# Substitutions in a nanobody modelled against a Schistosoma WD-repeat protein

The target was a WD-repeat-containing protein from Schistosoma, possibly represented here by a single domain.

Target sequence: MAPLTTTVDQYKLSSLPTDGVTAVRFQPGKAAPQFLVASSWDCTVRIYDVASGSQRLFYQHSTPVLDTAFSDTVHVVSGSLDGELKLFDCNTNQSKFCTIE

Starting nanobody, numbered sequentially along the chain: QVQLVESGGGLVQAGGTLKLSCAASGSSISRLIMAWYRQAPGKQRELVASIDDNGVTQYADSVKGRFTISKDNAENTLYLRMNSLKPEDTAVYYCKADEKRGYRLVDYWGQGTQVTVSS

Modelled complex:
Amino acid sequence: MAPLTTTVDQYKLSSLPTDGVTAVRFQPGKAAPQFLVASSWDCTVRIYDVASGSQRLFYQHSTPVLDTAFSDTVHVVSGSLDGELKLFDCNTNQSKFCTIE
Amino acid sequence: QVQLVESGGGLVQAGGTLKLSCAASGSSISRLIMAWYRQAPGKQRELVASIDDNGVTQYADSVKGRFTISKDNAENTLYLRMNSLKPEDTAVYYCKADEKRGYRLVDYWGQGTQVTVSS
């Protein structure tokens, strides 16, 4: 019996994290989300365009990122293994915040 | 131990072009996340451009369309091509590399190169 299998056309994001993914979250709102965010053991947070699957933005922590979420449509919060907490502004591509060392 | 040495800074007139280089040693840049930062007098150091280990680039809004970050893996060198320079681009430009050591990213910084844009 030939497999009825799904085509290998299953959707993949480009520029995948290089270690385990710890969280994936869509941009909030009632319209179809434009972005999603992923955090990883590779110490990065990456922001992807949902329609194309392309990575648009990234930033890093000093240790594995354990969780991430959008705090509104244009800001991303993330926390890492050593307790560092960052707020990233998608419009300016700058992170702002103190880290707990 | 990764070491980074910047070069290519200098004095240039507004509208001009410069190309900064960051020569790396101690590790292959193909596996590093790298970036250019700048610091103007009296201001905080800010990200200018970054390139991750997949070659994906991003830019601060203030430089988009004018600056281009790139890696040359064969020369183990990071570049920043700066076009249409403005006086507000005047700053010390720093090269940064992040290397995964165990579970941590360890960052390395160059000593910086001065860029001065005159009107």

All structures and binding effects described here were predicted by computation, and none was measured.

1. Y103R, in CDR3 of the nanobody, was neither favored nor disfavored by the calculation. The tyrosine had rested against target loop residues W41 and P64. Arginine stayed on W41, left P64 and formed a salt bridge with target D19. Meanwhile, binder K100 lost its hydrogen bond to the W41 backbone, and binder L105 its packing against target S62. Gains and losses may have cancelled, and the starting sequence remained the working design.

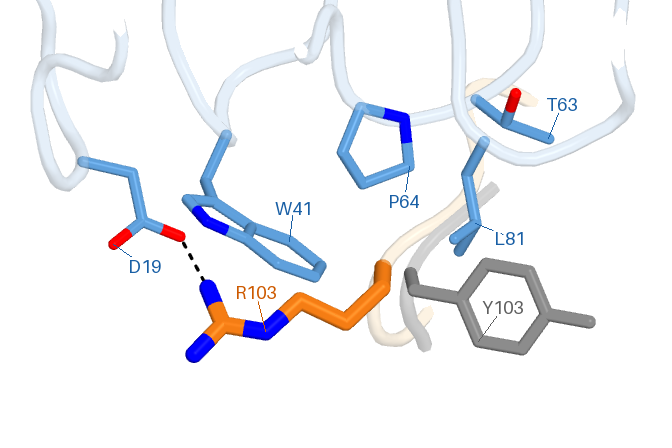
Y103R near target D19, W41 and P64, with the old side chain in gray, the new one in orange and target residues in blue. In every panel, a dashed line is a polar contact in that particular model; the description keeps to bonds found in a majority of the models.

2. The mutant N54V/V56E/K100Y was strongly disfavored by the calculation. In CDR2, N54 had touched target S15 and V56 had lain against target Q55. In CDR3, K100 had paired with target D19, hydrogen-bonded to the W41 backbone and contacted C43. The mutant could not be placed reliably on the target and was discarded. Tyrosine cannot replace lysine's positive charge, but any of the three substitutions could have been responsible.

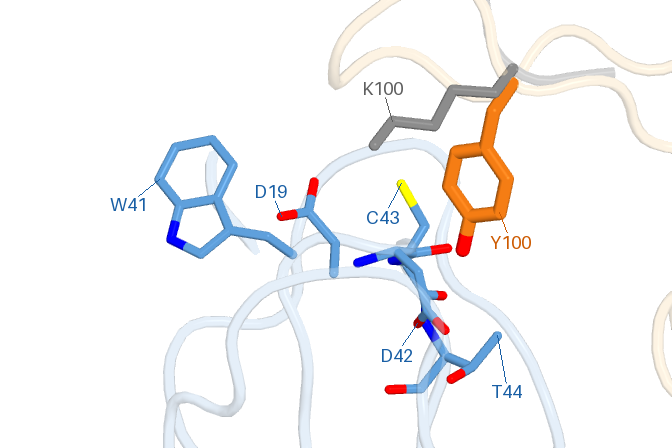
K100Y near target D19, W41 and C43, with the mutant laid onto the earlier design's pose.

3. The calculation heavily disfavored L105F, and leucine was retained. This CDR3 residue had fitted against target C43, Q60 and S62, while its backbone hydrogen-bonded to that of S62. With phenylalanine, no dependable binding geometry emerged. Both side chains are hydrophobic, so the difficulty was probably one of shape, a rigid ring being harder to accommodate here than an aliphatic chain.

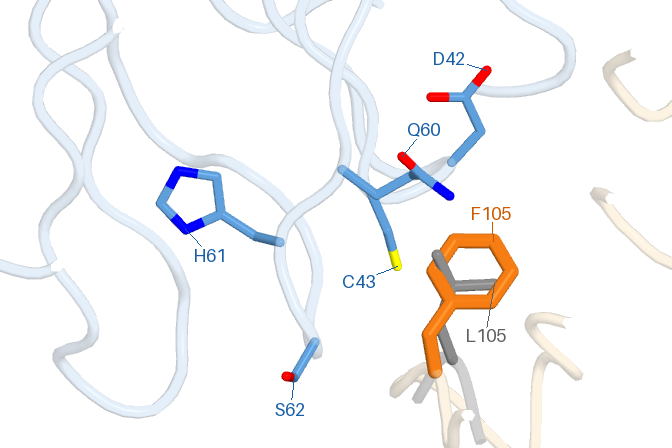
L105F beside target C43, Q60 and S62.

4. D52N, in CDR2, was favored by the calculation and became the working design. Asparagine gave up aspartate's salt bridge with R46, on a target strand, but kept the hydrogen bond to target Q55 and the contact with F58. Nearby, binder N54 gained hydrogen bonds to R46 and Q55, and binder I33 reached target Q60, although binder S50 eased away from F58. Since binder D53 already paired with R46, a neutral amide may have served the surrounding network better than another negative charge.

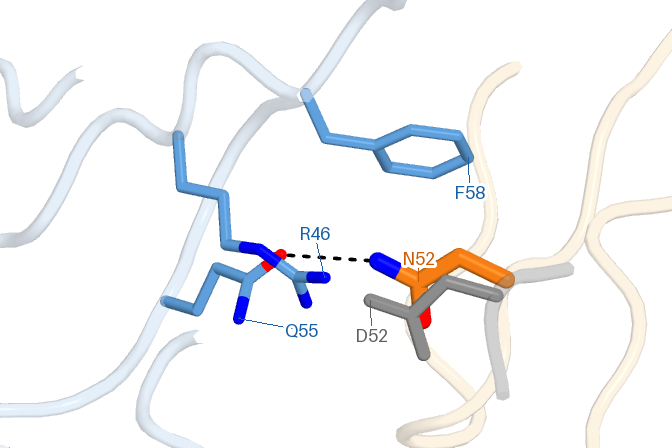
D52N among target R46, Q55 and F58.

5. Replacing the CDR3 lysine with threonine, K100T, was disfavored by the calculation and was not carried forward. The salt bridge to target D19 and the hydrogen bond to the W41 backbone both disappeared, and threonine only grazed target D42 and C43. Binder Q58 also lost contact with target L57. A short, neutral side chain seemed poorly suited to these acidic target loops, which lysine could reach and complement in charge.

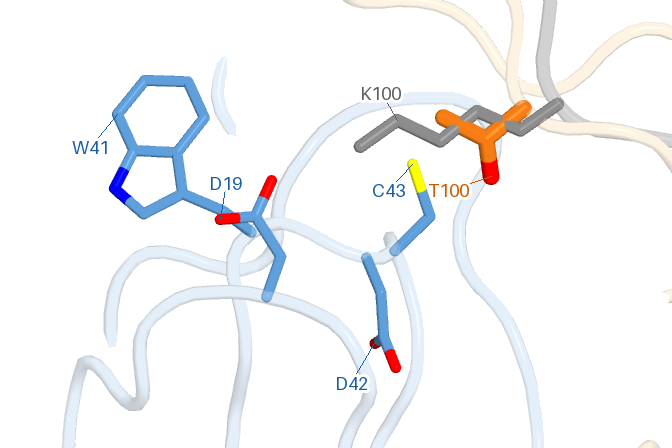
K100T facing target D19, W41, D42 and C43.

6. The calculation favored L105M, which was added to D52N in the working design. Like leucine, methionine lay against target C43 and S62 and preserved the backbone hydrogen bond with S62, though it no longer packed against Q60. In CDR2, binder V56 gained a contact with target R56. These small shifts did not clearly explain the improvement, but a flexible, unbranched chain may have settled into the site more easily.

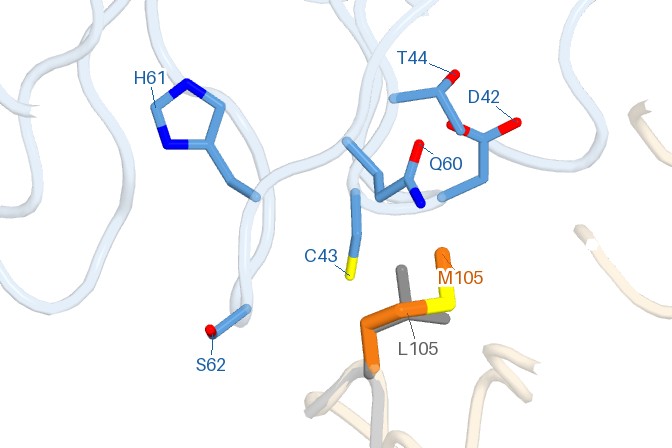
L105M next to target C43, Q60 and S62.

7. D53S/N54G/M105A was sharply disfavored by the calculation and was set aside. Binder D53 had formed a salt bridge with target R46, N54 had touched S15 and hydrogen-bonded to R46 and Q55, and M105 had covered C43 and S62. The mutant had no trustworthy modelled position. Shortening all three side chains plausibly weakened the CDR2 and CDR3 contacts together, but their separate costs could not be resolved.

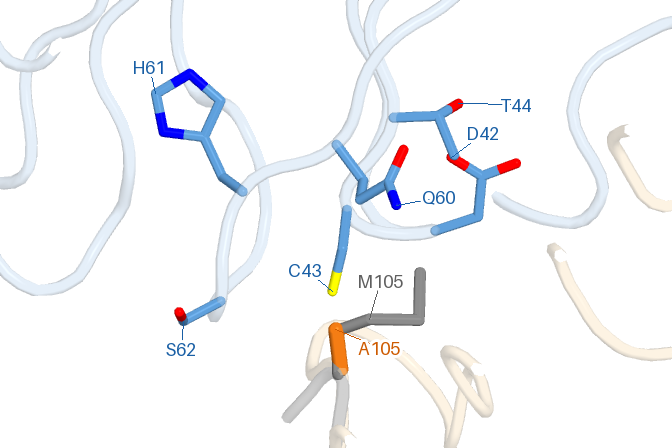
M105A near target C43, Q60 and S62, with the mutant superimposed on the earlier design's pose.

8. With N52W, the mutant was strongly disfavored by the calculation, so asparagine stayed. Its compact amide had hydrogen-bonded to target Q55 while lying against F58. The tryptophan mutant yielded no credible arrangement of the complex. An indole might seem a natural partner for F58, but it was probably too large for a position surrounded by the polar contacts of CDR2.

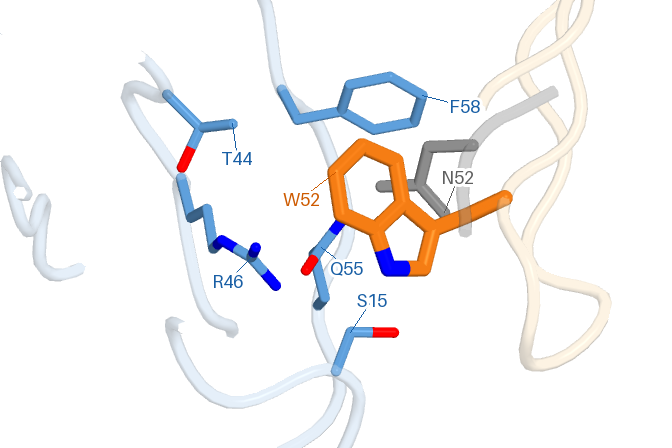
N52W in the vicinity of target R46, Q55 and F58.

9. The calculation disfavored I51L/Q58I/K100H, leaving the working design unchanged. In CDR2, either side chain at position 51 merely brushed target F58. Isoleucine at binder position 58 kept glutamine's contacts with target L57, F58 and N93, but could not hydrogen-bond to the F58 backbone. Histidine at 100 still touched target D42 but lost the bonds to D19 and W41. Elsewhere, binder Y103 moved from target W41 to L81, framework L47 gained a backbone hydrogen bond to target Q94, and S50 returned to F58. Losing the D19 salt bridge echoed K100T, although this mutant did not isolate that effect.

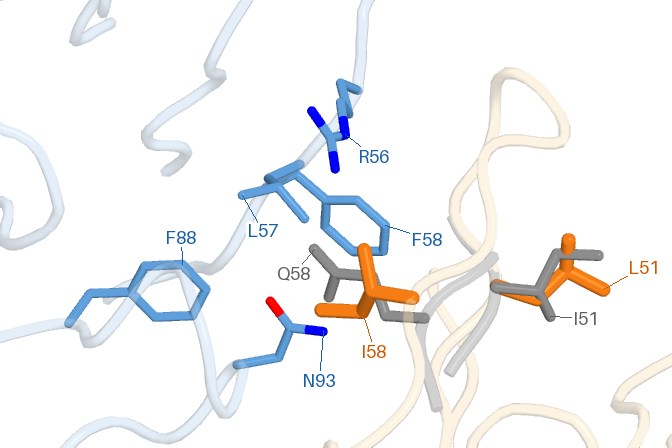
Q58I and I51L alongside target L57, F58 and N93.

10. I51F/R104H/M105S was disfavored by the calculation by a wide margin and was dropped. Binder I51 had made only slight contact with target F58, as had R104 with C43, S62 and T63, whereas M105 had been seated against C43 and S62. No reliable complex was obtained. Exchanging methionine for a small polar residue was a plausible cause, but the new rings at 51 and 104 could also have disturbed the binder's loops.

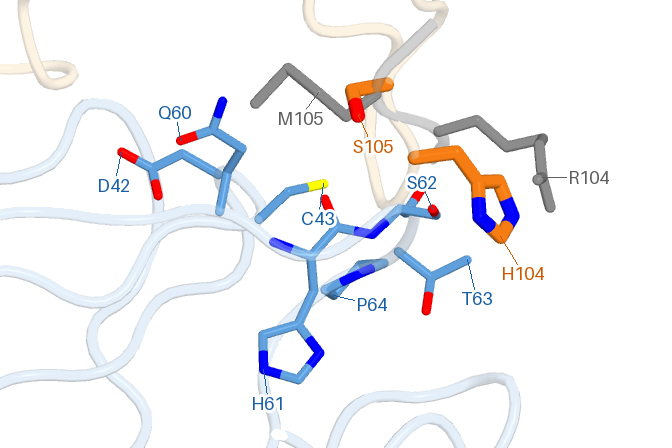
M105S and R104H near target C43, S62 and T63, with the mutant placed in the earlier design's pose.

11. Y103R, now on the D52N/L105M background, again left the calculation essentially indifferent and was not adopted. Tyrosine had contacted target W41; arginine did likewise, also touched P64 and formed a salt bridge with D19. Binder K100 once more lost its hydrogen bond to the W41 backbone. Either an aromatic ring or a flat guanidinium group can lie against tryptophan, and the extra charge may have added little because K100 already engaged D19.

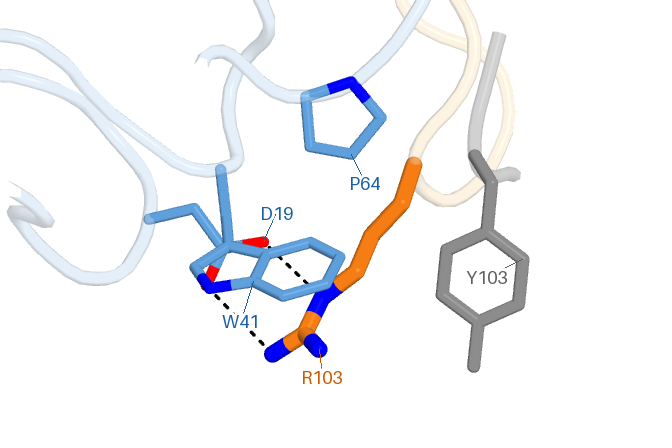
Y103R with target D19, W41 and P64.

12. N52G was disfavored by the calculation and was not kept. Glycine lost asparagine's hydrogen bond to target Q55 and scarcely reached F58. The effect spread along CDR2, as binder D53 and N54 both lost their bonds to target R46 and binder V56 left target R56, although L47 gained its backbone hydrogen bond to Q94. The side chain at 52 thus appeared to help position its neighbors, a role that flexible glycine could not fill.

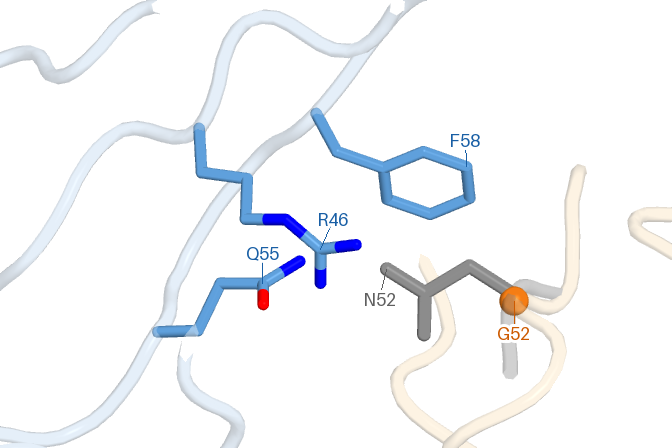
N52G near target R46, Q55 and F58.

13. The calculation showed no preference for or against V106I, and valine remained. Neither side chain at this CDR3 position made lasting contact with the target, which probably explained why an added methylene mattered so little. The contact between binder V56 and target R56 disappeared without evident cost, suggesting that it was dispensable.

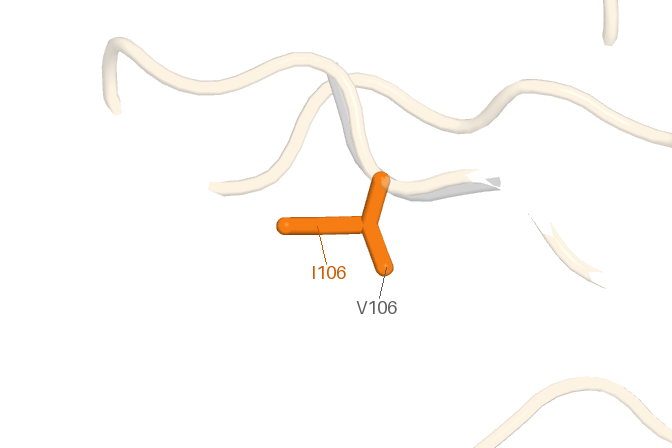
V106I, with no target residue close enough to be drawn.

14. The reversion N52D was disfavored by the calculation, so the working design kept asparagine. Aspartate recovered its salt bridge with target R46 and maintained the contacts with Q55 and F58, while binder L47 bonded to target Q94 and S50 packed against F58. However, binder N54 lost its hydrogen bonds to R46 and Q55, and binder V56 left target R56. This mirrored mutant 4 and supported the inference that the network involving N54 was worth more than the additional salt bridge.

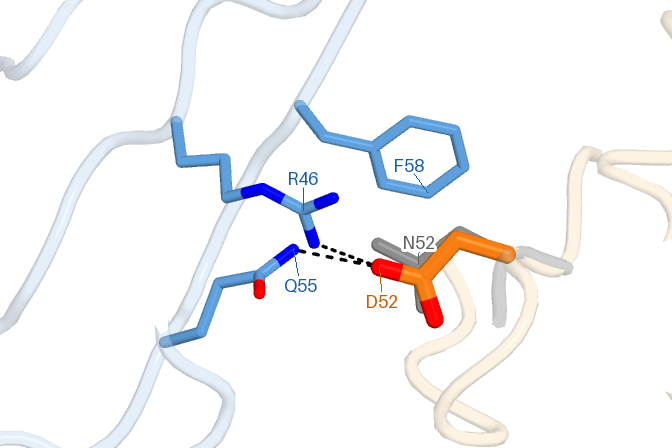
N52D among target R46, Q55 and F58.

15. The calculation strongly disfavored V56Q, and it was rejected. The CDR2 valine had nestled against target Q55, R56 and F58, whereas glutamine left them to touch and hydrogen-bond with target S15. Binder N52 and N54 lost their hydrogen bonds to Q55, and D53 its salt bridge with R46. Gains by binder L47 at Q94 and S50 at F58 did not compensate. A compact nonpolar side chain seemed to hold CDR2 in place, consistent with the result for the mutant containing V56E.

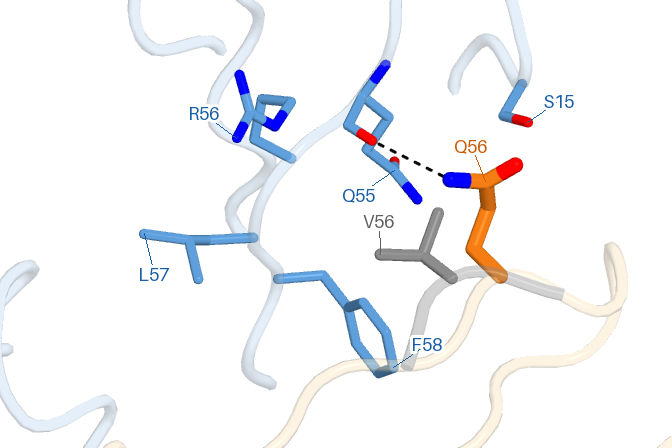
V56Q near target S15, Q55, R56 and F58.

16. M105Y was heavily disfavored by the calculation, and methionine was retained. Tyrosine preserved the backbone hydrogen bond with target S62 and the contact with C43, but lay against T44 and Q60 instead of S62. Binder K100 lost its bond to the W41 backbone, and binder V56 its contact with target R56. Both losses had been tolerated in other mutants, so the contacts did not account for so large a penalty. Together with L105F, the result suggested a poor fit for aromatic rings.

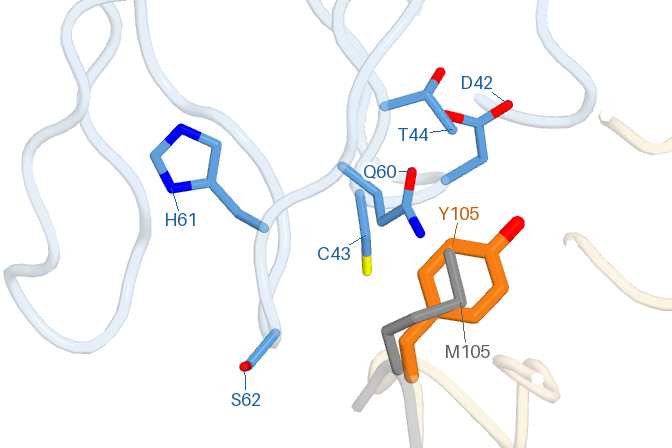
M105Y beside target C43, T44, Q60 and S62.

17. S50N/Q58S/Y103R was favored by the calculation and became the working design. In CDR2, serine at 50 had hardly touched target F58, whereas asparagine packed against it and hydrogen-bonded to its backbone. Binder Q58 had previously made that bond; serine there gave up glutamine's packing and hydrogen-bonded to target N93. Arginine at 103 contacted W41, as tyrosine had. In the framework, L47 gained contact with N93 and a backbone hydrogen bond to Q94, and D61 met target T92, while the V56 contact with target R56 and the K100 bond to W41 were lost. Shortening residue 58 may have let the framework approach as N50 took over the backbone bond. Y103R alone had been neutral, which pointed toward the CDR2 pair, although neither was tested separately.

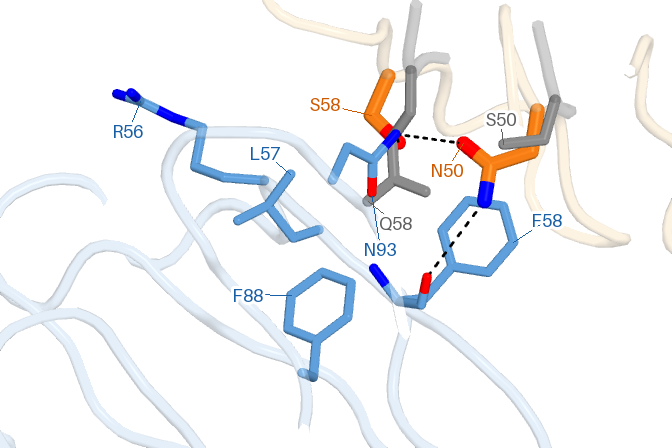
Q58S and S50N alongside target L57, F58 and N93.

The best design overall carried S50N/D52N/Q58S/Y103R/L105M. The calculation favored it strongly over the starting nanobody, and its interface was predicted with confidence.

Final sequence: QVQLVESGGGLVQAGGTLKLSCAASGSSISRLIMAWYRQAPGKQRELVANINDNGVTSYADSVKGRFTISKDNAENTLYLRMNSLKPEDTAVYYCKADEKRGRRMVDYWGQGTQVTVSS

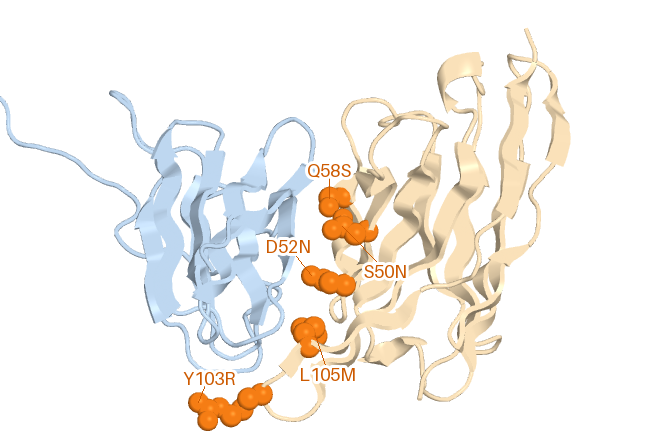
The whole final complex, with the target in pale blue, the binder in pale orange and side chains that differ from the start as orange spheres.

Against target R46, Q55 and F58, the predictions favored a CDR2 combining polar bonds with compact packing. Binder I33, from CDR1, joined N50, N52 and V56 around F58, while D53 and N54 engaged R46. Position 52 was best served by a neutral amide, with aspartate, glycine and especially tryptophan disfavored. Position 56 did better with small, nonpolar valine than with a longer polar chain. Asparagine at 50 and serine at 58 were favored as part of a combination that brought the framework against target T92, N93 and Q94.

In CDR3, the predictions favored a long, positive side chain at 100 to meet target D19, and a flexible aliphatic one at 105 to cover C43, Q60 and S62, with methionine ahead of leucine. Binder D98 supplied a hydrogen bond to Q60 in both the starting and final designs. Position 103 accepted tyrosine or arginine against W41, and 106 accepted valine or isoleucine. The predictions argued against aromatic rings at 105, against removing the charge at 100, and against adding a polar bond at the expense of the CDR2 network around target R46 and Q55.